Antibody Fv design against a Caulobacter DUF2188 protein

The target was a DUF2188 domain-containing protein from Caulobacter, possibly just one domain of it. The site lay mainly on strands and their neighbouring loops, mixing hydrophobic and charged side chains.

Target sequence: MPAASRNDVSRTVSTFPAVSLLRIEPLNGGWVLFCDRNALAQIFRSGAEAERQARRQARVLASCGFVPRLAVVDRAGNLTRVRL

Starting Fv: VH: QVQLTESGPGLVAPSQSLSITCTVSGFSLMFSYIHWVRQPPGKGLEWLVVIRYAGKKHYNSALKSRLSISKDNSKSQVFLKMNSLQTDDTAMYYCAREGEDGYWGQGTTLTVSS VL: DIELTQSPATLSVTPGDSVSLSCRASQSIDYALHWYQQKSHESPRLLIKYTESSLSGIPSRFSGSGSGTDFTLSINSVETEDFGMYFCQQGQRVPYTFGGGTKLEIK

Modelled complex:
Amino acid sequence: MPAASRNDVSRTVSTFPAVSLLRIEPLNGGWVLFCDRNALAQIFRSGAEAERQARRQARVLASCGFVPRLAVVDRAGNLTRVRL
Amino acid sequence: QVQLTESGPGLVAPSQSLSITCTVSGFSLMFSYIHWVRQPPGKGLEWLVVIRYAGKKHYNSALKSRLSISKDNSKSQVFLKMNSLQTDDTAMYYCAREGEDGYWGQGTTLTVSS
Amino acid sequence: DIELTQSPATLSVTPGDSVSLSCRASQSIDYALHWYQQKSHESPRLLIKYTESSLSGIPSRFSGSGSGTDFTLSINSVETEDFGMYFCQQGQRVPYTFGGGTKLEIK
């Protein structure tokens, strides 16, 4: 008998949109933006600039088929979602 | 390639202090988050502390008075210290890198016993 | 502190069964819930971060869902290597607490 002997062969594996995680965190004298799809962190002098870049990256990720999520970590380590 | 390795004293008497070192390789400690987590024998996980890039720290409030954490970026080492040890501090102690891949060390056992 | 309650404490199943593991938070943690597997004598292994995002190399039979206070780890068609402990952890607020765990064991 063939190795694929039943109807379980060739069923297309559905790919769901993958979530991509963006996180903005405080530094002394600035802000850092992390993206789980990018190995390098980006540093900004202002939180507004970090958020603007995060939204720009989110649009690129969405155009590539990801579902972007953005969060900010405050100085106490607490996470807050930022709506995109 | 990413590796974390804990080393500590193994056995310590009650009321003494614990000092454990996490040595890392394959990544830059300067911009990484390192967590310490412990697990008493046969029990669950307890989060202790994080040291973030640029040295910012957050502690489990239940243990904050007894814990300190520091790092030396040039030696790729993170240091955990805990004072006033008691027998219920007996556990496996892990360091772990926060991130997309969630790397953990193999852990080091601490036994607090007379 | 945010308490995470995992249920059931133990699941006894036969390989090939599908199971769901529950994690309930004492207050909203939005989507900041992570799942770990720990086999005997091993370090914890991160399976799922932020509710539903699988790490590279995690078998597709593992999936996460939920939001707010109620979260689920699903294992479709349990394999023999899946037996062990499963922990949830919240990343919303310091301290980043763990649940008490669910033991998945062979029936």

All structures and outcomes here were computed, and none was tested experimentally. Numbering runs sequentially along each chain; binder residues are marked VH or VL, and unmarked residues belong to the target.

1. VH Y53H with VL Y31D and R93K came out behind the starting design in the prediction. In CDR-H2, VH Tyr53 had covered Leu27, Val32 and Phe34; histidine kept only Phe34 of these and hydrogen-bonded to Glu25. In CDR-L1, VL Asp31 replaced packing on Arg69 and Arg81 with salt bridges, while VL Lys93 only grazed Asn78. The pose shifted, and the new polar contacts apparently did not repay the lost packing.

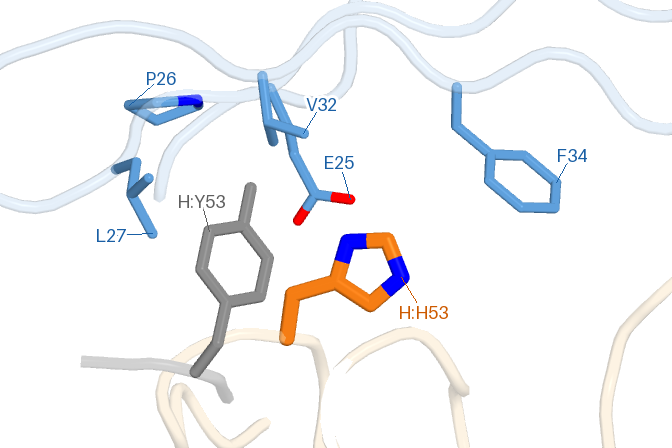
VH Y53H near Glu25, Leu27, Val32 and Phe34, with the old side chain gray, the new one orange and target residues blue. These views use one predicted model apiece and draw its polar contacts as dashes; a bond that most other predictions lack is treated as absent in the text.

2. VH R52L with VL E52Q and V94Y was expected to hurt badly. No reliable pose emerged. The changes removed two salt bridges, VH Arg52 to Glu25 and VL Glu52 to Arg69, and put a bulky ring where VL Val94 had rested on Gly77. Any of them could have been responsible.

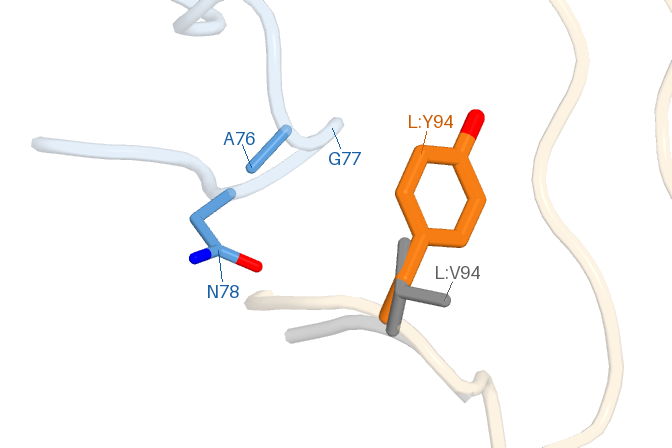
VL V94Y, laid onto the earlier pose, near Ala76, Gly77 and Asn78.

3. VH E100V with VL G91A left the modelled interaction about the same. VH Val100 in CDR-H3 packed on Asp36, which the glutamate had only brushed, and VL residue 91 stayed marginal to Leu79. The pose shifted and VL Lys49 gained a salt bridge to Asp36, but neither change was kept.

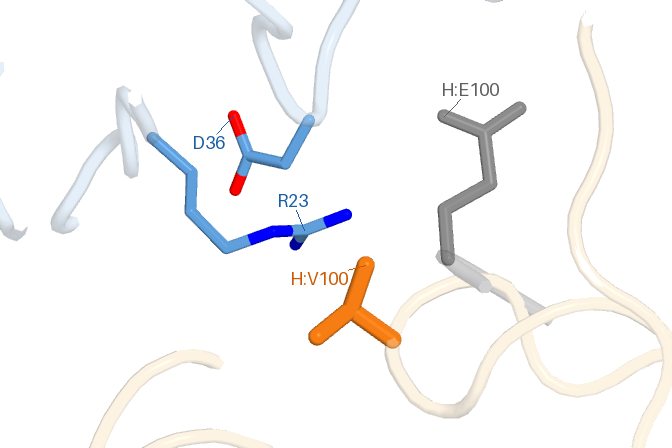
VH E100V near Arg23 and Asp36.

4. VL Y31R alone made the modelled interaction much weaker. The tyrosine had lain against Arg69 and Arg81, and with arginine there the complex could not be placed confidently. A third positive charge beside those two was probably repulsive.

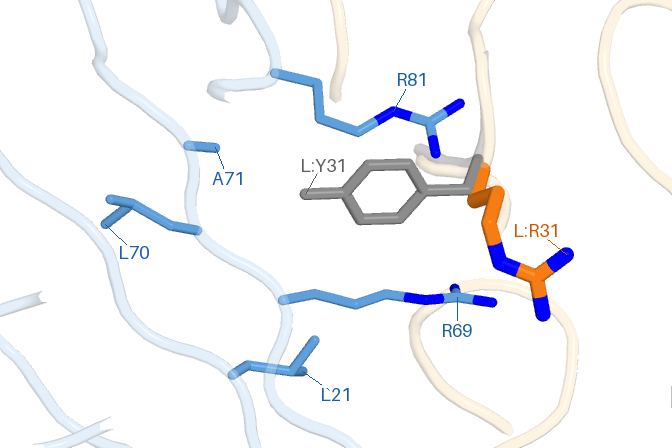
VL Y31R, laid onto the earlier pose, near Leu21, Arg69 and Arg81.

5. VH R52P came out behind in the prediction. Proline made no lasting contact where arginine had paired with Glu25, and in the shifted pose the VL Val94 backbone lost its hydrogen bond to Asn78. This single change suggested that the salt bridge mattered, although proline may also have distorted CDR-H2.

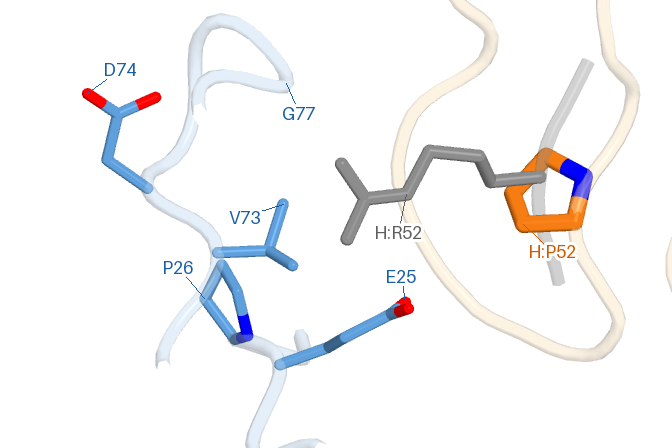
VH R52P near Glu25, Asp74 and Gly77.

6. With VL D30G and Y96H, the modelled interaction got far weaker. VL Asp30 had formed a salt bridge with Arg81, and VL Tyr96 in CDR-L3 had hydrogen-bonded to the Gly77 backbone. Glycine has no charge and histidine has less reach, but without a dependable pose their effects could not be separated.

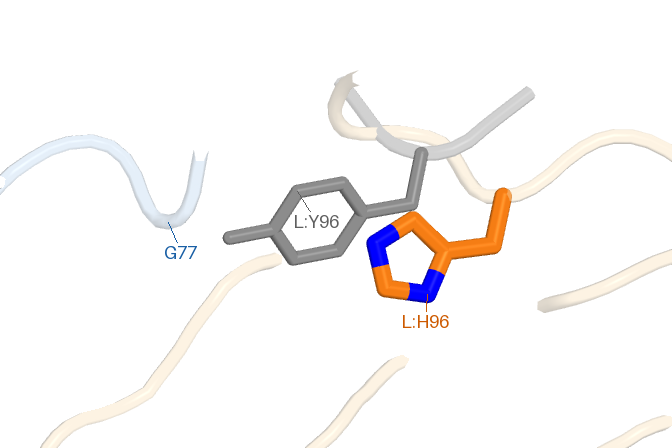
VL Y96H near Gly77.

7. VH Y53N with VL D30N was expected to hurt greatly. The docking became uncertain. Asparagine offered little to the hydrophobic patch under VH Tyr53, and at VL position 30 it kept the size of aspartate but removed the charge facing Arg81.

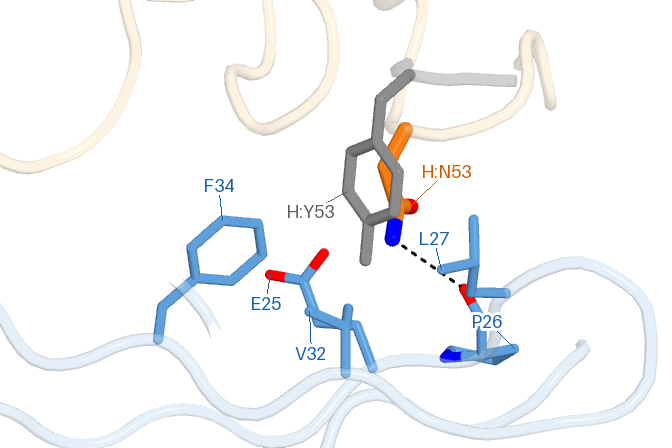
VH Y53N near Leu27, Val32 and Phe34.

8. VH K56I came out ahead in the prediction and joined the working design. Lysine had hardly reached Arg75, a like charge, whereas isoleucine packed on Pro26 and Leu27. The pose shifted, and the VH Ala54 backbone gained a hydrogen bond to Asn28. A branched hydrophobic side chain seemed to suit this nonpolar edge.

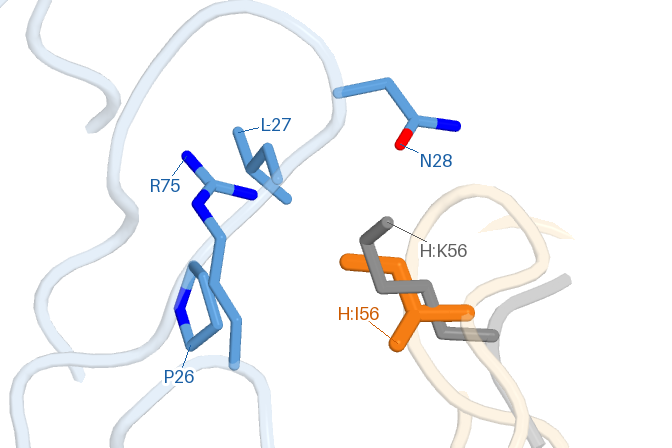
VH K56I near Pro26, Leu27, Asn28 and Arg75.

9. VH I56Y with VL Y96N weakened the modelled interaction. VH Tyr56 packed on and hydrogen-bonded to Arg75, leaving Pro26 and Leu27, and the VH Ala54 bond to Asn28 disappeared. VL Asn96 lost the Gly77 bond, probably being too short. Contacts gained elsewhere did not compensate.

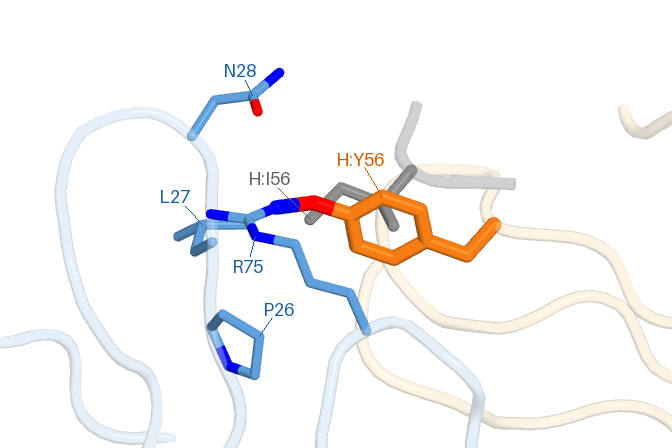
VH I56Y near Pro26, Leu27 and Arg75.

10. VL Y50F and Y96D fell far behind in the prediction. In the working design, VL Tyr50 in CDR-L2 had touched Leu21 and Leu79 and hydrogen-bonded to Arg23; phenylalanine, lacking the hydroxyl, kept only Leu21. VL Asp96 made no stable contact, so two hydrogen bonds went together.

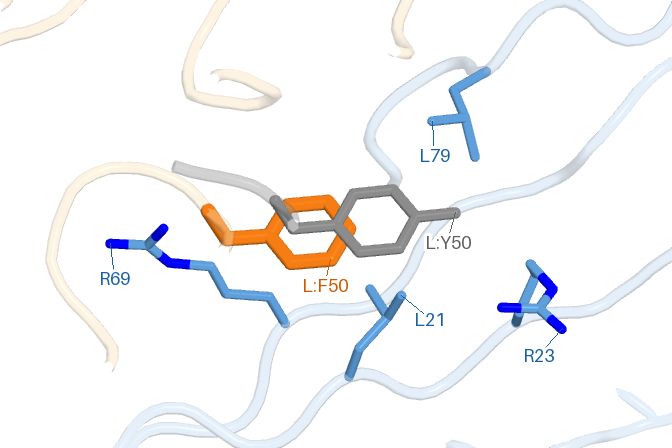
VL Y50F near Leu21, Arg23 and Leu79.

11. VH R52L with VL K49I was expected to hurt severely. No convincing pose was found. Leucine could not pair with Glu25, and the framework residue VL Lys49 had been packing on Leu21. The result agreed with the earlier losses at VH position 52, without isolating either change.

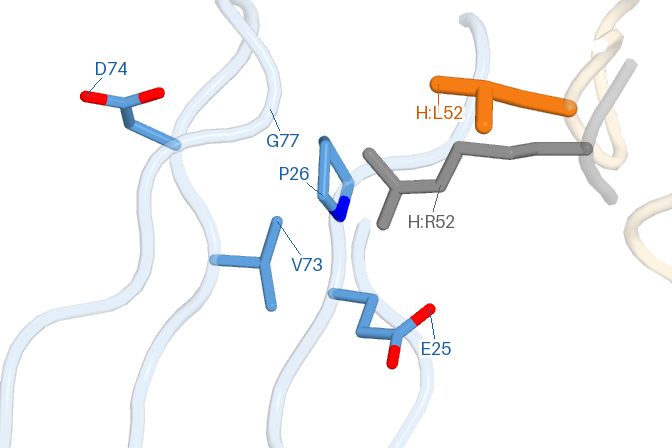
VH R52L, laid onto the earlier pose, near Glu25 and Asp74.

12. VL Y31F with S53T made the modelled interaction stronger, and both were carried forward. VL Phe31 kept the packing on Arg69 and Arg81 and added Leu21 and Leu79, while VL Thr53 only skimmed Val19. The contacts pointed to the more hydrophobic ring as the likely cause, though it was not tested alone. The gain came despite losing the salt bridge from VH Glu98 to Arg23.

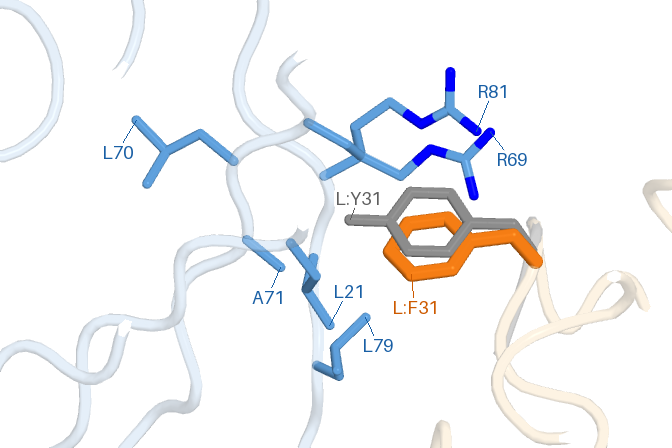
VL Y31F near Leu21, Arg69, Leu79 and Arg81.

13. VH Y33G and Y53W with VL Y50D came out well behind in the prediction, by a large margin. The complex had no trustworthy pose. Glycine removed the CDR-H1 ring that had hydrogen-bonded to Glu25 and packed on Phe34, tryptophan added bulk over Leu27 and Val32, and aspartate put a charge against Leu21. The blame could not be divided among the three.

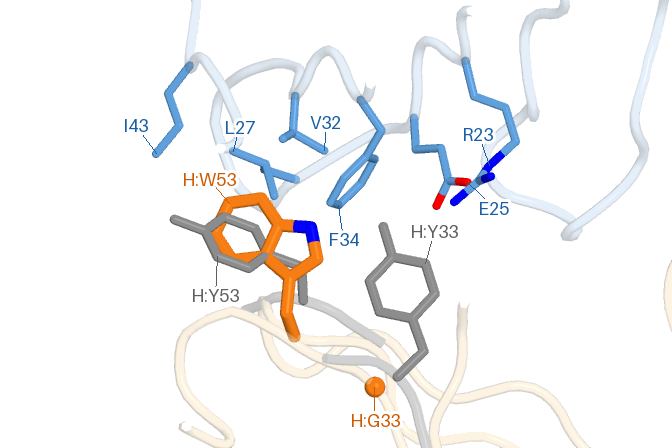
VH Y53W and Y33G, laid onto the earlier pose, near Glu25, Leu27, Val32 and Phe34.

14. For VH R52G with VL Y50L and E52L, the modelled interaction got much weaker. The salt bridges to Glu25 and Arg69 both vanished and the pose moved. VL Leu50 left Leu21 for Gly29 and Arg45, VL Leu52 scarcely met Arg45, and VH Tyr53 and Ile56 came off Leu27. The charge pairs may have helped hold the Fv in register.

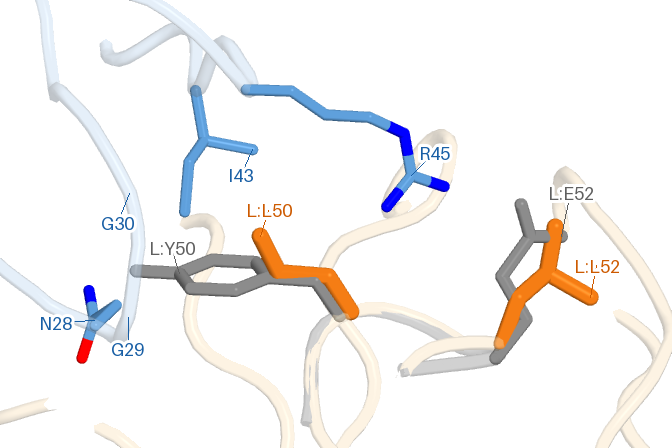
VL Y50L and E52L, with the old binder laid onto the new pose, near Gly29 and Arg45.

15. VL T53D with Y96Q was expected to hurt. VL Asp53 gained packing on Val19 and a salt bridge to Arg37, but VL Gln96 did not hold Gly77, and VH Ile56 lost Leu27. Those losses seemed to outweigh the new charge pair.

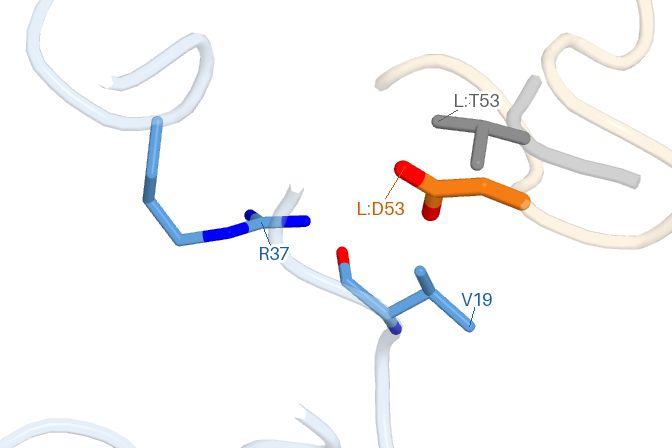
VL T53D near Val19 and Arg37.

16. VL F31D and V94Y finished far behind in the prediction. No pose could be assigned with confidence. Aspartate gave up the ring spanning Leu21, Arg69, Leu79 and Arg81, and tyrosine may have crowded Gly77. Each had appeared in an earlier losing variant, also alongside other changes.

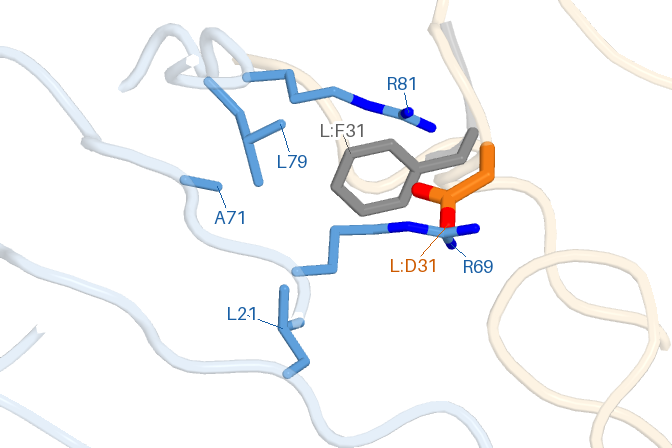
VL F31D, laid onto the earlier pose, near Leu21, Arg69, Leu79 and Arg81.

17. VH H58N and E100R with VL Q92K were expected to help, and all three entered the working design. VH Asn58 exchanged packing on Ala76 and Gly77 for hydrogen bonds to the backbone of Arg75 and Ala76. VH Arg100 only lightly touched Asp36 and Ala39, and VL Lys92 kept the hydrogen bonds to Leu79 but lost its packing there. VH Arg52 added bonds to the Asp74 and Arg75 backbone, and VH Glu98 regained Arg23, while VL Asp30 lost its salt bridge. The richer bonding to this loop plausibly explained the gain, but no single change could be credited.

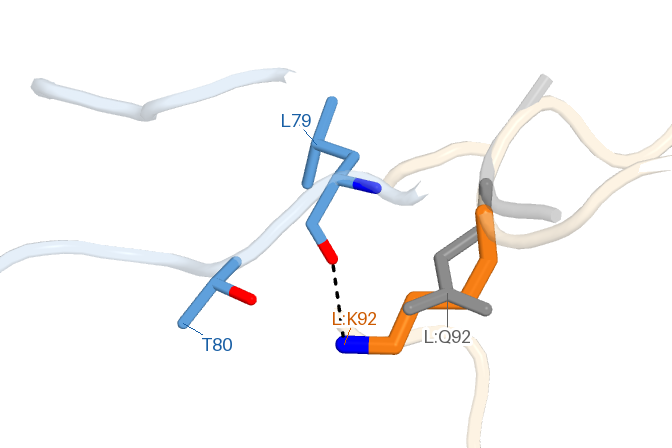
VL Q92K near Leu79 and Thr80.

18. VH I56P with VL R93Q and Y96K left the modelled interaction weaker. VH Pro56 packed on Arg75 in place of Pro26 and Leu27. VL Gln93 remained peripheral, and VL Lys96 preserved the hydrogen bond to Gly77. The lost isoleucine packing was the clearest suspect, though the tyrosine ring may also have mattered.

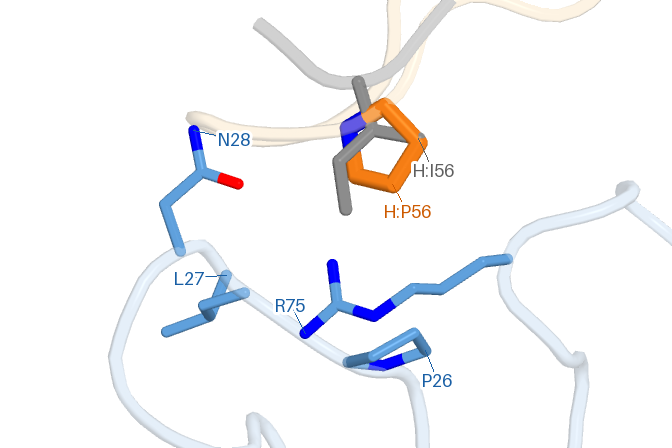
VH I56P near Pro26, Leu27 and Arg75.

The best design was variant 17, carrying VH K56I, H58N and E100R with VL Y31F, S53T and Q92K. It came out far ahead of the start in the prediction, with a confidently modelled interface.

Final Fv: VH: QVQLTESGPGLVAPSQSLSITCTVSGFSLMFSYIHWVRQPPGKGLEWLVVIRYAGIKNYNSALKSRLSISKDNSKSQVFLKMNSLQTDDTAMYYCAREGRDGYWGQGTTLTVSS VL: DIELTQSPATLSVTPGDSVSLSCRASQSIDFALHWYQQKSHESPRLLIKYTETSLSGIPSRFSGSGSGTDFTLSINSVETEDFGMYFCQQGKRVPYTFGGGTKLEIK

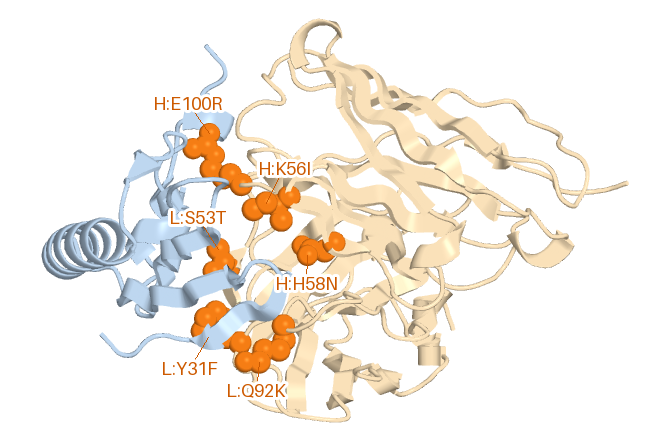
The final complex, with the target pale blue, the binder pale orange and side chains that differ from the start as orange spheres.

Against this target, the predictions favored hydrophobic cover on two patches. One took VH Tyr53 and the branched VH Ile56, around Pro26, Leu27 and Val32. The other took aromatic rings, VL Phe31 across Leu21, Arg69, Leu79 and Arg81, and VL Tyr50 on Leu21. Polar anchors completed the interface: VH Arg52 and Tyr33 on Glu25, VH Glu98 on Arg23 and VL Glu52 on Arg69. The backbone from Asp74 to Leu79 took hydrogen bonds from VH Arg52 and Asn58 and from VL Lys92 and Tyr96.

The predictions disfavored a charge of either sign at VL position 31 and any tested replacement of VH Arg52. Variants that replaced VH Tyr53, VH Ile56 or VL Tyr96, or put tyrosine at VL position 94, also lost, though always with other changes present. New salt bridges did not rescue variants that gave up established packing or backbone hydrogen bonds.